Side-chain swaps in a minibinder against a Dyella ABC system component

A tyrosine on the target's first helix is the most distinctive residue of this site, part of a largely nonpolar surface bordered by an acidic loop. The target is the middle component of a three component ABC system from Dyella, possibly a single domain of it.

Target sequence: MAIKAFQNYATLTRSPLVLAPVIESFFFALERQERSILLSYLVLPIVLHAPSRKFLENARSTSSLITFCKNKDFLVGLSARVERWKSVTGIAIQNSVSCNHLEVKEDLSIAAGLVANEVEGLMPKEMKAAKNLAKLMSPYSVPAVYRILGVGRL

Starting binder, 76 residues: MRRRRRRRRRLARLMEAFLEIMKKFIEDLKKELKELKKKKPSANGGEEFKEIKKIFFRMTKFYKYVQRKRAPIMKQ

A model of the two together, with the target as the first chain:
């Protein structure tokens, strides 16, 4: 019945294929830098967390990663969420690379792939939040982002 | 080379399984909408019918997108 349909829908929206466009939206907006593939692990735990998603949906050009981190509700449990989403992120990246939506470079940076011109998804709010998160992270190196967010070593 | 072929085949199987799960879910939603229509004709305007129809439309659109744009393993 309706409860079963909603539970099945929620389960499907946690799958790698549904979430891959969210991760792609992040990398399409991220300024290229070495080892940026390592930032992929931060995307889902932040944009699937409603308080941080809502902030990022409405982020302005004057927002910064430092301003984001001043709200501790965004960071509570973040390390645990990073671990929880790690395998899903990995599978999603594999799909994105295999279908040429993303390309991993020799320096482990990630660039838009040959067919990155169409990205659709079930989660447009999360995709927008991911684009804005990328803008907030672009001024910083990978280690600096992790340090600022208080997430353990890679 | 053999390792990368194994990973690619694993991903293809995961994608095929996911697409079959989505297809079954979409068929189940279609069945549910038909049953609601038959047994409770006024249910077409109900919150349950509207929500299931919304999910059906979104999932069908996304299923077609995945088949067309995210299944390159099957085309390689």
């Amino acid at each position: 019945m309706a409860i079963k349909a909603f539970q099945n829908y929620a389960t499907l929206t946690r799958s790698p294929l549904v979430l891959a466009p969210v991760i792609e939206s992040f990398f399409f907006a991220l300024e290229r830098q070495e080892r940026s593939i390592l930032l992929s692990y931060l995307v889902l735990p932040i944009v699937l967390h409603a308080p941080s998603r809502k902030f990022l949906e409405n982020a302005r050009s004057t927002s910064s990663l430092i301003t984001f981190c001043k709200n501790k509700d965004f960071l509570v449990g973040l390390s645990a969420r990073v671990e929880r989403w790690k395998s899903v992120t990995g599978i999603a990246i594999q799909n994105s690379v295999s279908c040429n939506h993303l390309e991993v470079k020799e320096d482990l940076s990630i660039a838009a792939g040959l067919v990155a011109n169409e990205v659709e998804g079930l989660m447009p709010k999360e995709m927008k939040a991911a684009k804005n998160l990328a803008k907030l992270m672009s001024p910083y190196s990978v280690p600096a982002v992790y340090r600022i967010l208080g997430v353990g070593r890679l | 080379m053999r390792r990368r072929r194994r990973r690619r085949r694993r991903l293809a199987r995961l994608m095929e399984a996911f697409l079959e799960i989505m297809k079954k879910f979409i068929e189940d939603l279609k069945k549910e909408l038909k049953e609601l229509k038959k047994k409770k004709p006024s249910a077409n305007g109900g919150e349950e019918f509207k929500e299931i129809k919304k999910i059906f439309f979104r999932m069908t659109k996304f299923y077609k997108y995945v088949q067309r744009k995210r299944a390159p393993i099957m085309k390689q």

All structures and effects on binding here are computed, and none has been tested experimentally.

The binder's first helix lays F18 against target S15 and L17, and F25 against target A5, N8, Y9 and L12. Its second helix covers target Y9 with I55 and M59, then runs past the loop carrying target E118 and E120. Swaps are always in the binder, and each trial is compared with the reference, the best design so far.

Trial 1. F62H, in helix 2, lowers predicted affinity. The phenylalanine sits among target L17, V18, G121 and L122, whereas the histidine variant cannot be placed reliably on the target. A smaller, polar ring probably suits this greasy hollow poorly.

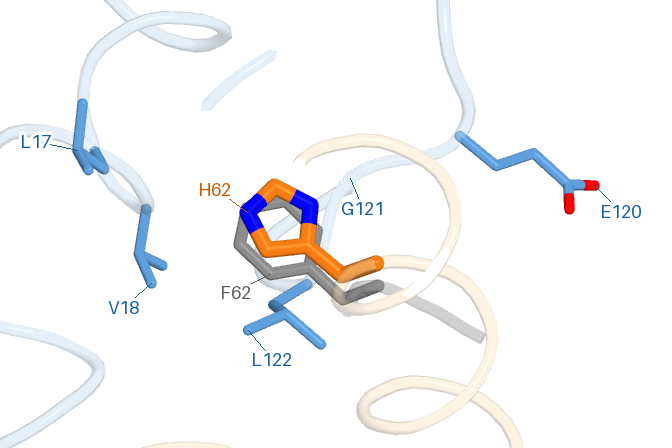
F62H beside target L17, V18, G121 and L122, with the old side chain gray, the new one orange and target residues blue. These views use one predicted model apiece and draw its polar contacts as dashes; the discussion ignores those that don't recur across predictions.

Trial 2. R70S+I73L scores below the reference. On helix 2, R70 forms a salt bridge with target E24 and hydrogen bonds to N95, S96 and H101, while I73 has no lasting partner. The variant's binding mode is uncertain. Serine is probably too short to span that polar network, though the leucine may also contribute.

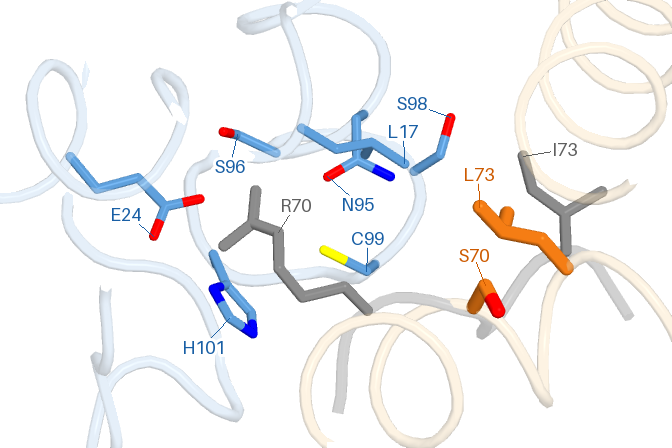
R70S+I73L laid onto the reference's pose, near target E24, N95, C99 and H101.

Trial 3. L11H+E32Q+K69R is predicted to be neutral and is not kept. On helix 1, H11 adds target N95 to the leucine's contact with Q94, and Q32 only grazes target M1, where the glutamate rested. On helix 2, R69 leaves target E118 for E24, N95 and S96, while binder R70 loses E24 and N95. One arginine seems largely to replace its neighbor, which could explain the even result.

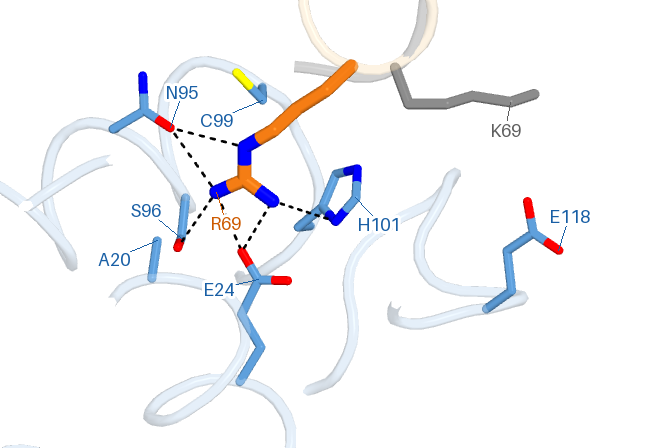
K69R among target E24, N95, S96, H101 and E118.

Trial 4. R7N+D28E comes out ahead in the prediction and becomes the reference. Both lie in helix 1, where position 7 has no persistent target contact before or after. D28 has none either, but the longer glutamate reaches target K4 to form a salt bridge. That is a plausible source of the gain, although neither swap is tried alone.

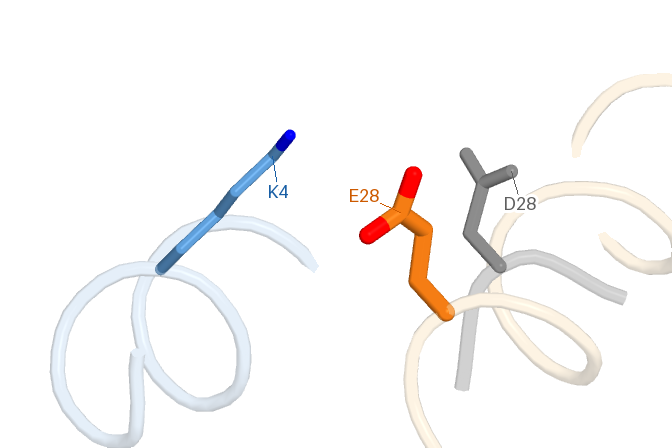
D28E next to target K4.

Trial 5. For F18H, the predicted effect is negative. The phenylalanine lies against target S15, L17 and V18. Histidine hydrogen bonds to S15 and touches P16 but gives up V18, and helix 2 loses contacts with target A2 and F6. The new hydrogen bond apparently does not repay the lost nonpolar packing.

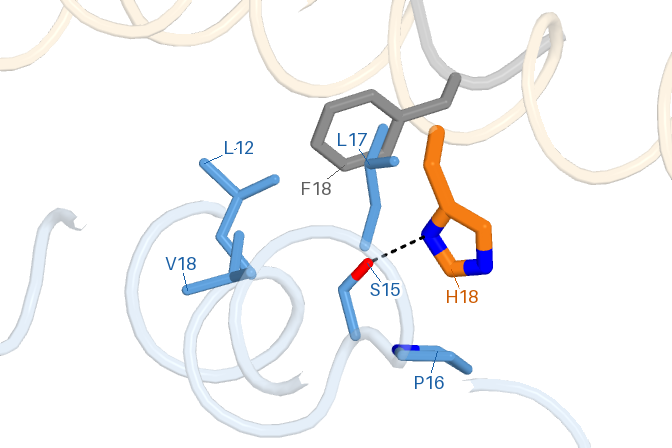
F18H with target S15, P16, L17 and V18.

Trial 6. F18L+E35R comes out behind in the prediction. Leucine holds target L17 and V18 but lets go of S15. Farther along helix 1, R35 merely brushes target M1, where E35 had no partner. Hydrophobicity alone may be insufficient at position 18, though the accompanying charge reversal clouds that reading.

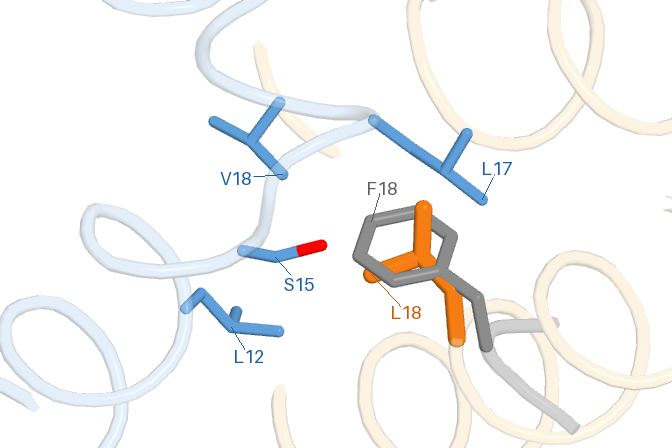
F18L with target L12, S15, L17 and V18.

Trial 7. E28K+L29K+Y65H scores far below the reference, and no dependable complex emerges. In the reference, E28 pairs with target K4, L29 rests on A5, and Y65 covers V119 and E120. The lysines would put a like charge beside K4 and a charge into a nonpolar contact, while histidine shrinks the ring against the loop. Any of these could contribute.

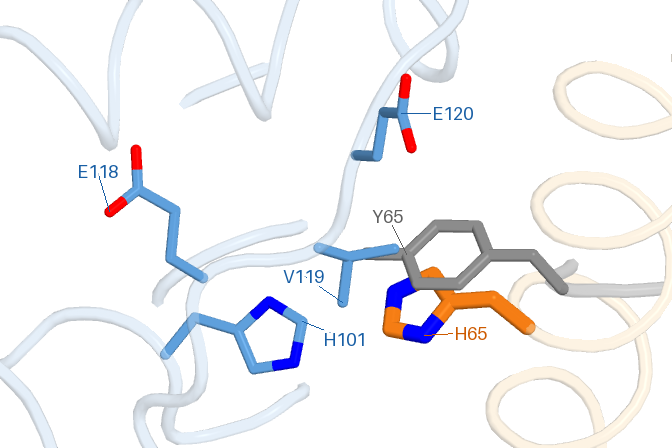
Y65H near target H101, E118, V119 and E120.

Trial 8. I55V+K61N+Y65H, all in helix 2, is predicted to be deleterious. Valine loses the isoleucine's hold on target F6 and Y9, N61 drops the lysine's faint touch on target E120, and H65 retains V119 but not E120. Every replacement is smaller, so the loss may reflect side chains that no longer reach.

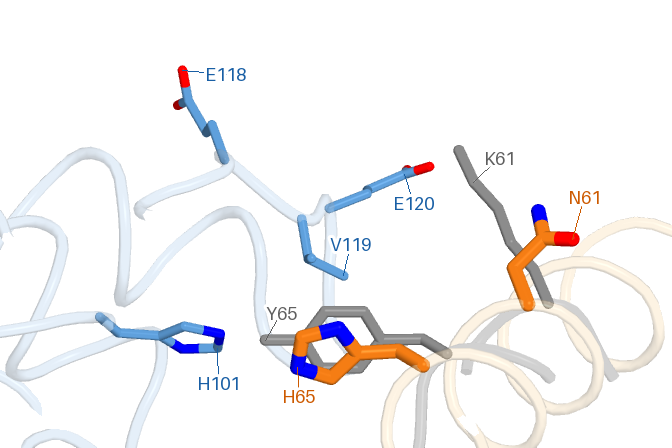
Y65H+K61N beside target E118, V119 and E120.

Trial 9. With F18M+F25Y+R58K, predicted affinity is much lower. The swaps remove the ring against target S15, L17 and V18, add a hydroxyl to the ring against Y9 and L12, and shorten an arginine that skims Y9, L122 and P124. The variant has no trustworthy placement, and the damage cannot be assigned to one swap.

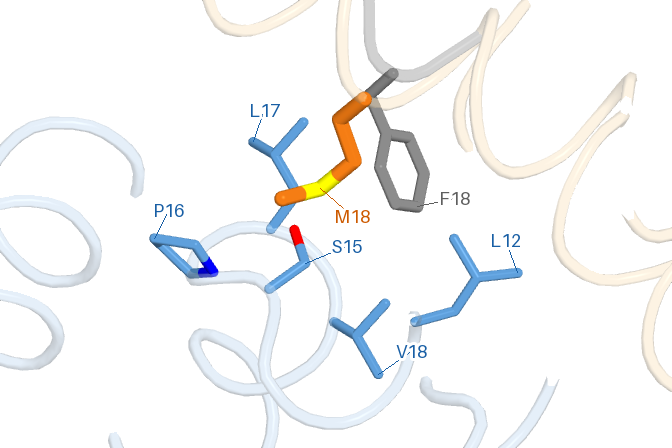
F18M laid onto the reference's pose, near target S15, L17 and V18.

Trial 10. R58H alone scores far below the reference. This helix 2 arginine only lightly meets target Y9, L122 and P124, yet with histidine the binder's position becomes uncertain. Such slight contacts do not explain so large a loss. Arginine's length, charge or greater tendency to form helices may matter.

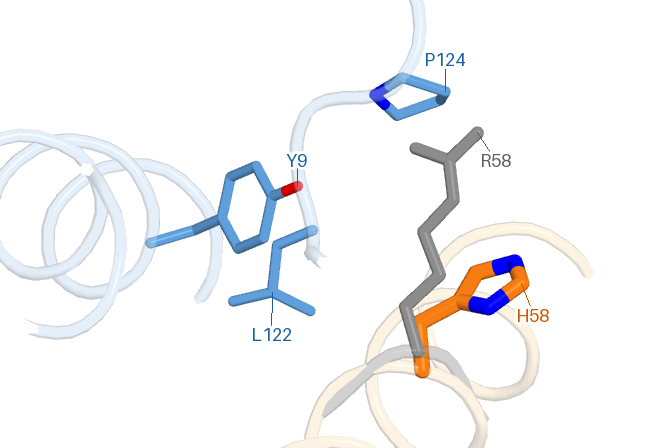
R58H with target Y9, L122 and P124.

Trial 11. G45N has a negative predicted effect. Neither residue at this early position in helix 2 holds a contact with the target, so the interface offers no explanation. Glycine may allow a backbone shape that helps the helices sit together.

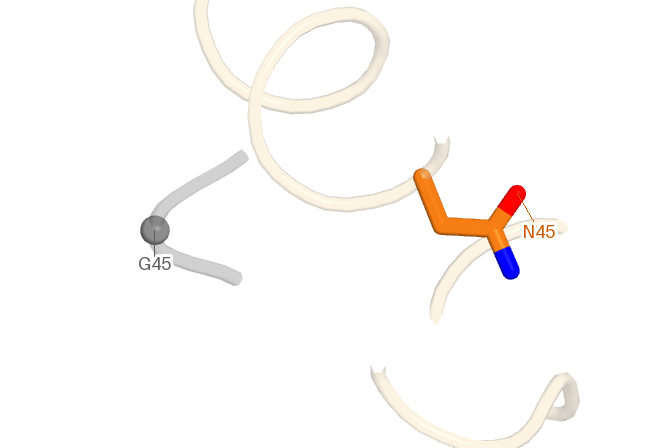
G45N with the old binder laid onto the new pose and no target residue close enough to draw.

Trial 12. L14H+E51V+F62W falls far behind in the prediction. On helix 1, H14 abandons the leucine's contact with target L17 and just grazes I91. V51 still meets target F6. W62 keeps target V18, G121 and L122 and adds P21 and V119, but also leaves L17. Uncovering L17 may be costly, and together with trial 1 this suggests that phenylalanine fits position 62 best of the rings tried.

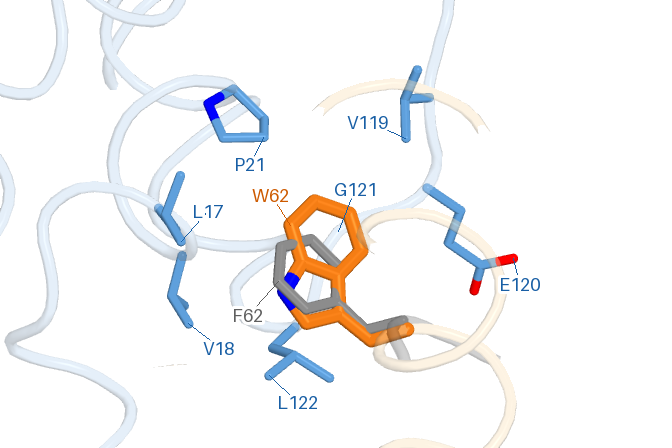
F62W among target L17, V18, P21, V119 and L122.

Trial 13. L11F+E48Y+Y65W gives lower predicted affinity. Position 11 moves from target N95 to Q94, Y48 adds target F6 to A2, and W65 adds target H101 to V119 and E120. Meanwhile, binder F18 loses target S15, and binder E32 loses M1 and its hydrogen bond to the A2 backbone. The bulkier rings may gain local contact at the price of shifting helix 1.

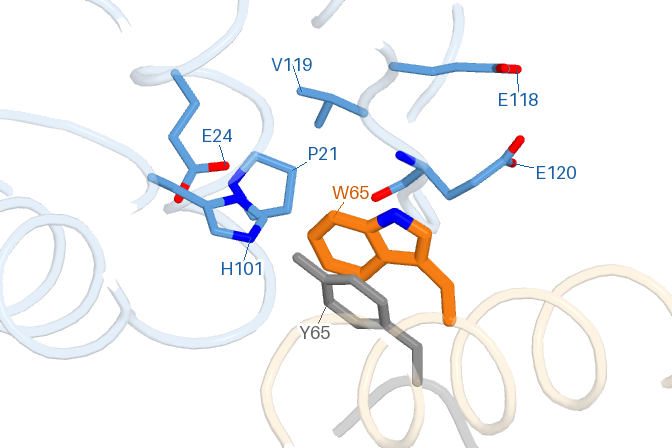
Y65W near target H101, V119 and E120.

Trial 14. E48I+E51Q+K61R gives higher predicted affinity, and all three swaps join the reference. I48 has less contact with target A2 than the glutamate had, and Q51 stays on F6. R61 turns the lysine's glancing approach to target E120 into a salt bridge. That pairing may account for the gain, but so may removing acidic groups beside nonpolar target residues.

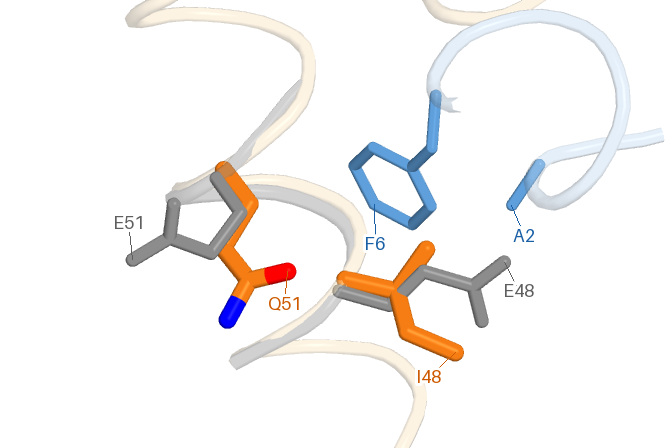
E51Q+E48I beside target A2 and F6.

Trial 15. P72K is predicted to be beneficial and is carried forward. The proline, late in helix 2, has no stable target contact, whereas lysine forms a salt bridge with target E118. The gain belongs to this swap, and probably reflects a charge matched to the acidic loop, a more regular helix without proline, or both.

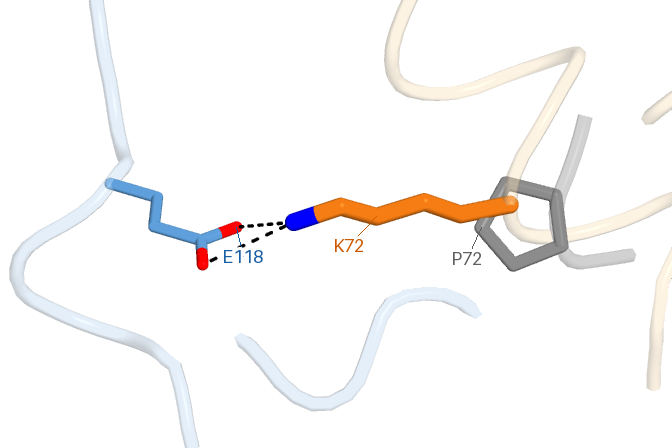
P72K next to target E118.

Trial 16. K31E scores about level with the reference, which stands. Neither side chain at this helix 1 position engages the target, which is presumably why even a charge reversal is tolerated.

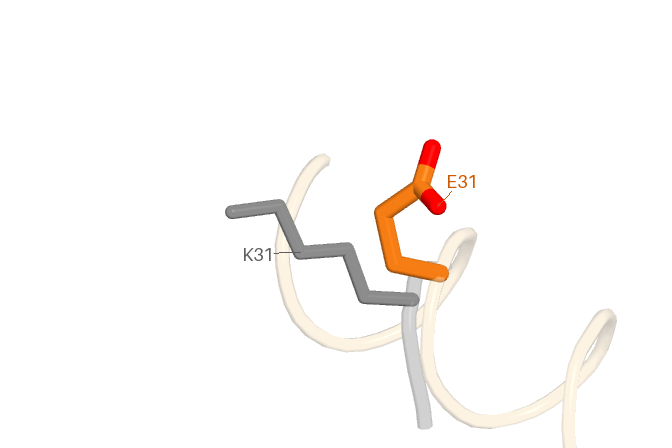
K31E, with no target residue close enough to draw.

Trial 17. I21L leaves predicted affinity essentially unchanged and is not adopted. On helix 1, isoleucine only skims target L12, while leucine settles against it. The closer fit from so similar a side chain seems too small a change to matter.

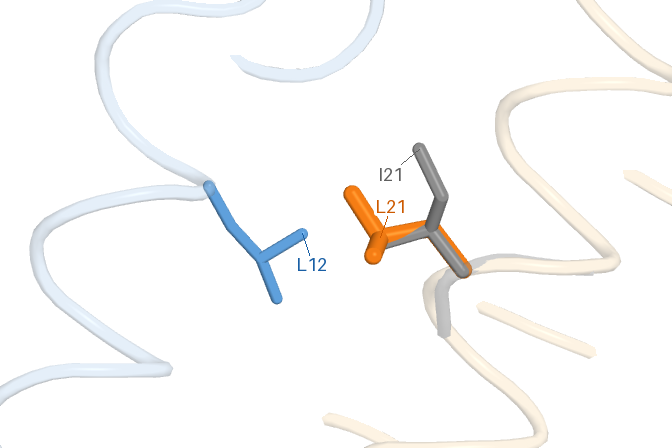
I21L next to target L12.

The best design overall is that of trial 15, which carries R7N+D28E+E48I+E51Q+K61R+P72K. It comes out far ahead of the start in the prediction, and its interface is modeled with confidence.

Final binder: MRRRRRNRRRLARLMEAFLEIMKKFIEELKKELKELKKKKPSANGGEIFKQIKKIFFRMTRFYKYVQRKRAKIMKQ

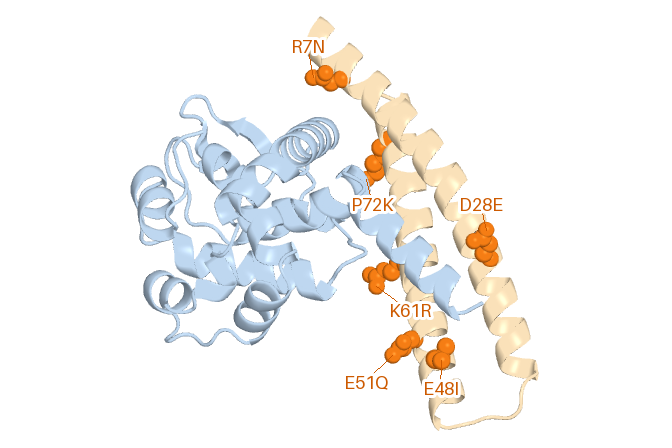
The whole final complex, with the target pale blue, the binder pale orange and side chains that differ from the start as orange spheres.

Against this target, the predictions favor a nonpolar core with positive charge along the acidic loop. In the core they prefer phenylalanine at binder position 18, over target L12, S15, L17 and V18, and at 62, against V18, G121 and L122. Binder F25, L29, I55 and M59 cover the target's first helix, L14 and M15 cover L17, and Y65 lies on V119 and E120, though none of these is tested alone.

At the edge, the predictions favor long basic side chains, with binder K72 facing target E118 and, less certainly, R61 facing E120. They also favor keeping binder R58 and G45, despite sparse or absent contacts. Glutamate appears to suit position 28, although in the final model it hydrogen bonds to target N8 instead of pairing with K4. They disfavor histidine at 18, 58 or 62, and combinations that add polar groups to the core or shrink or enlarge several interface side chains at once.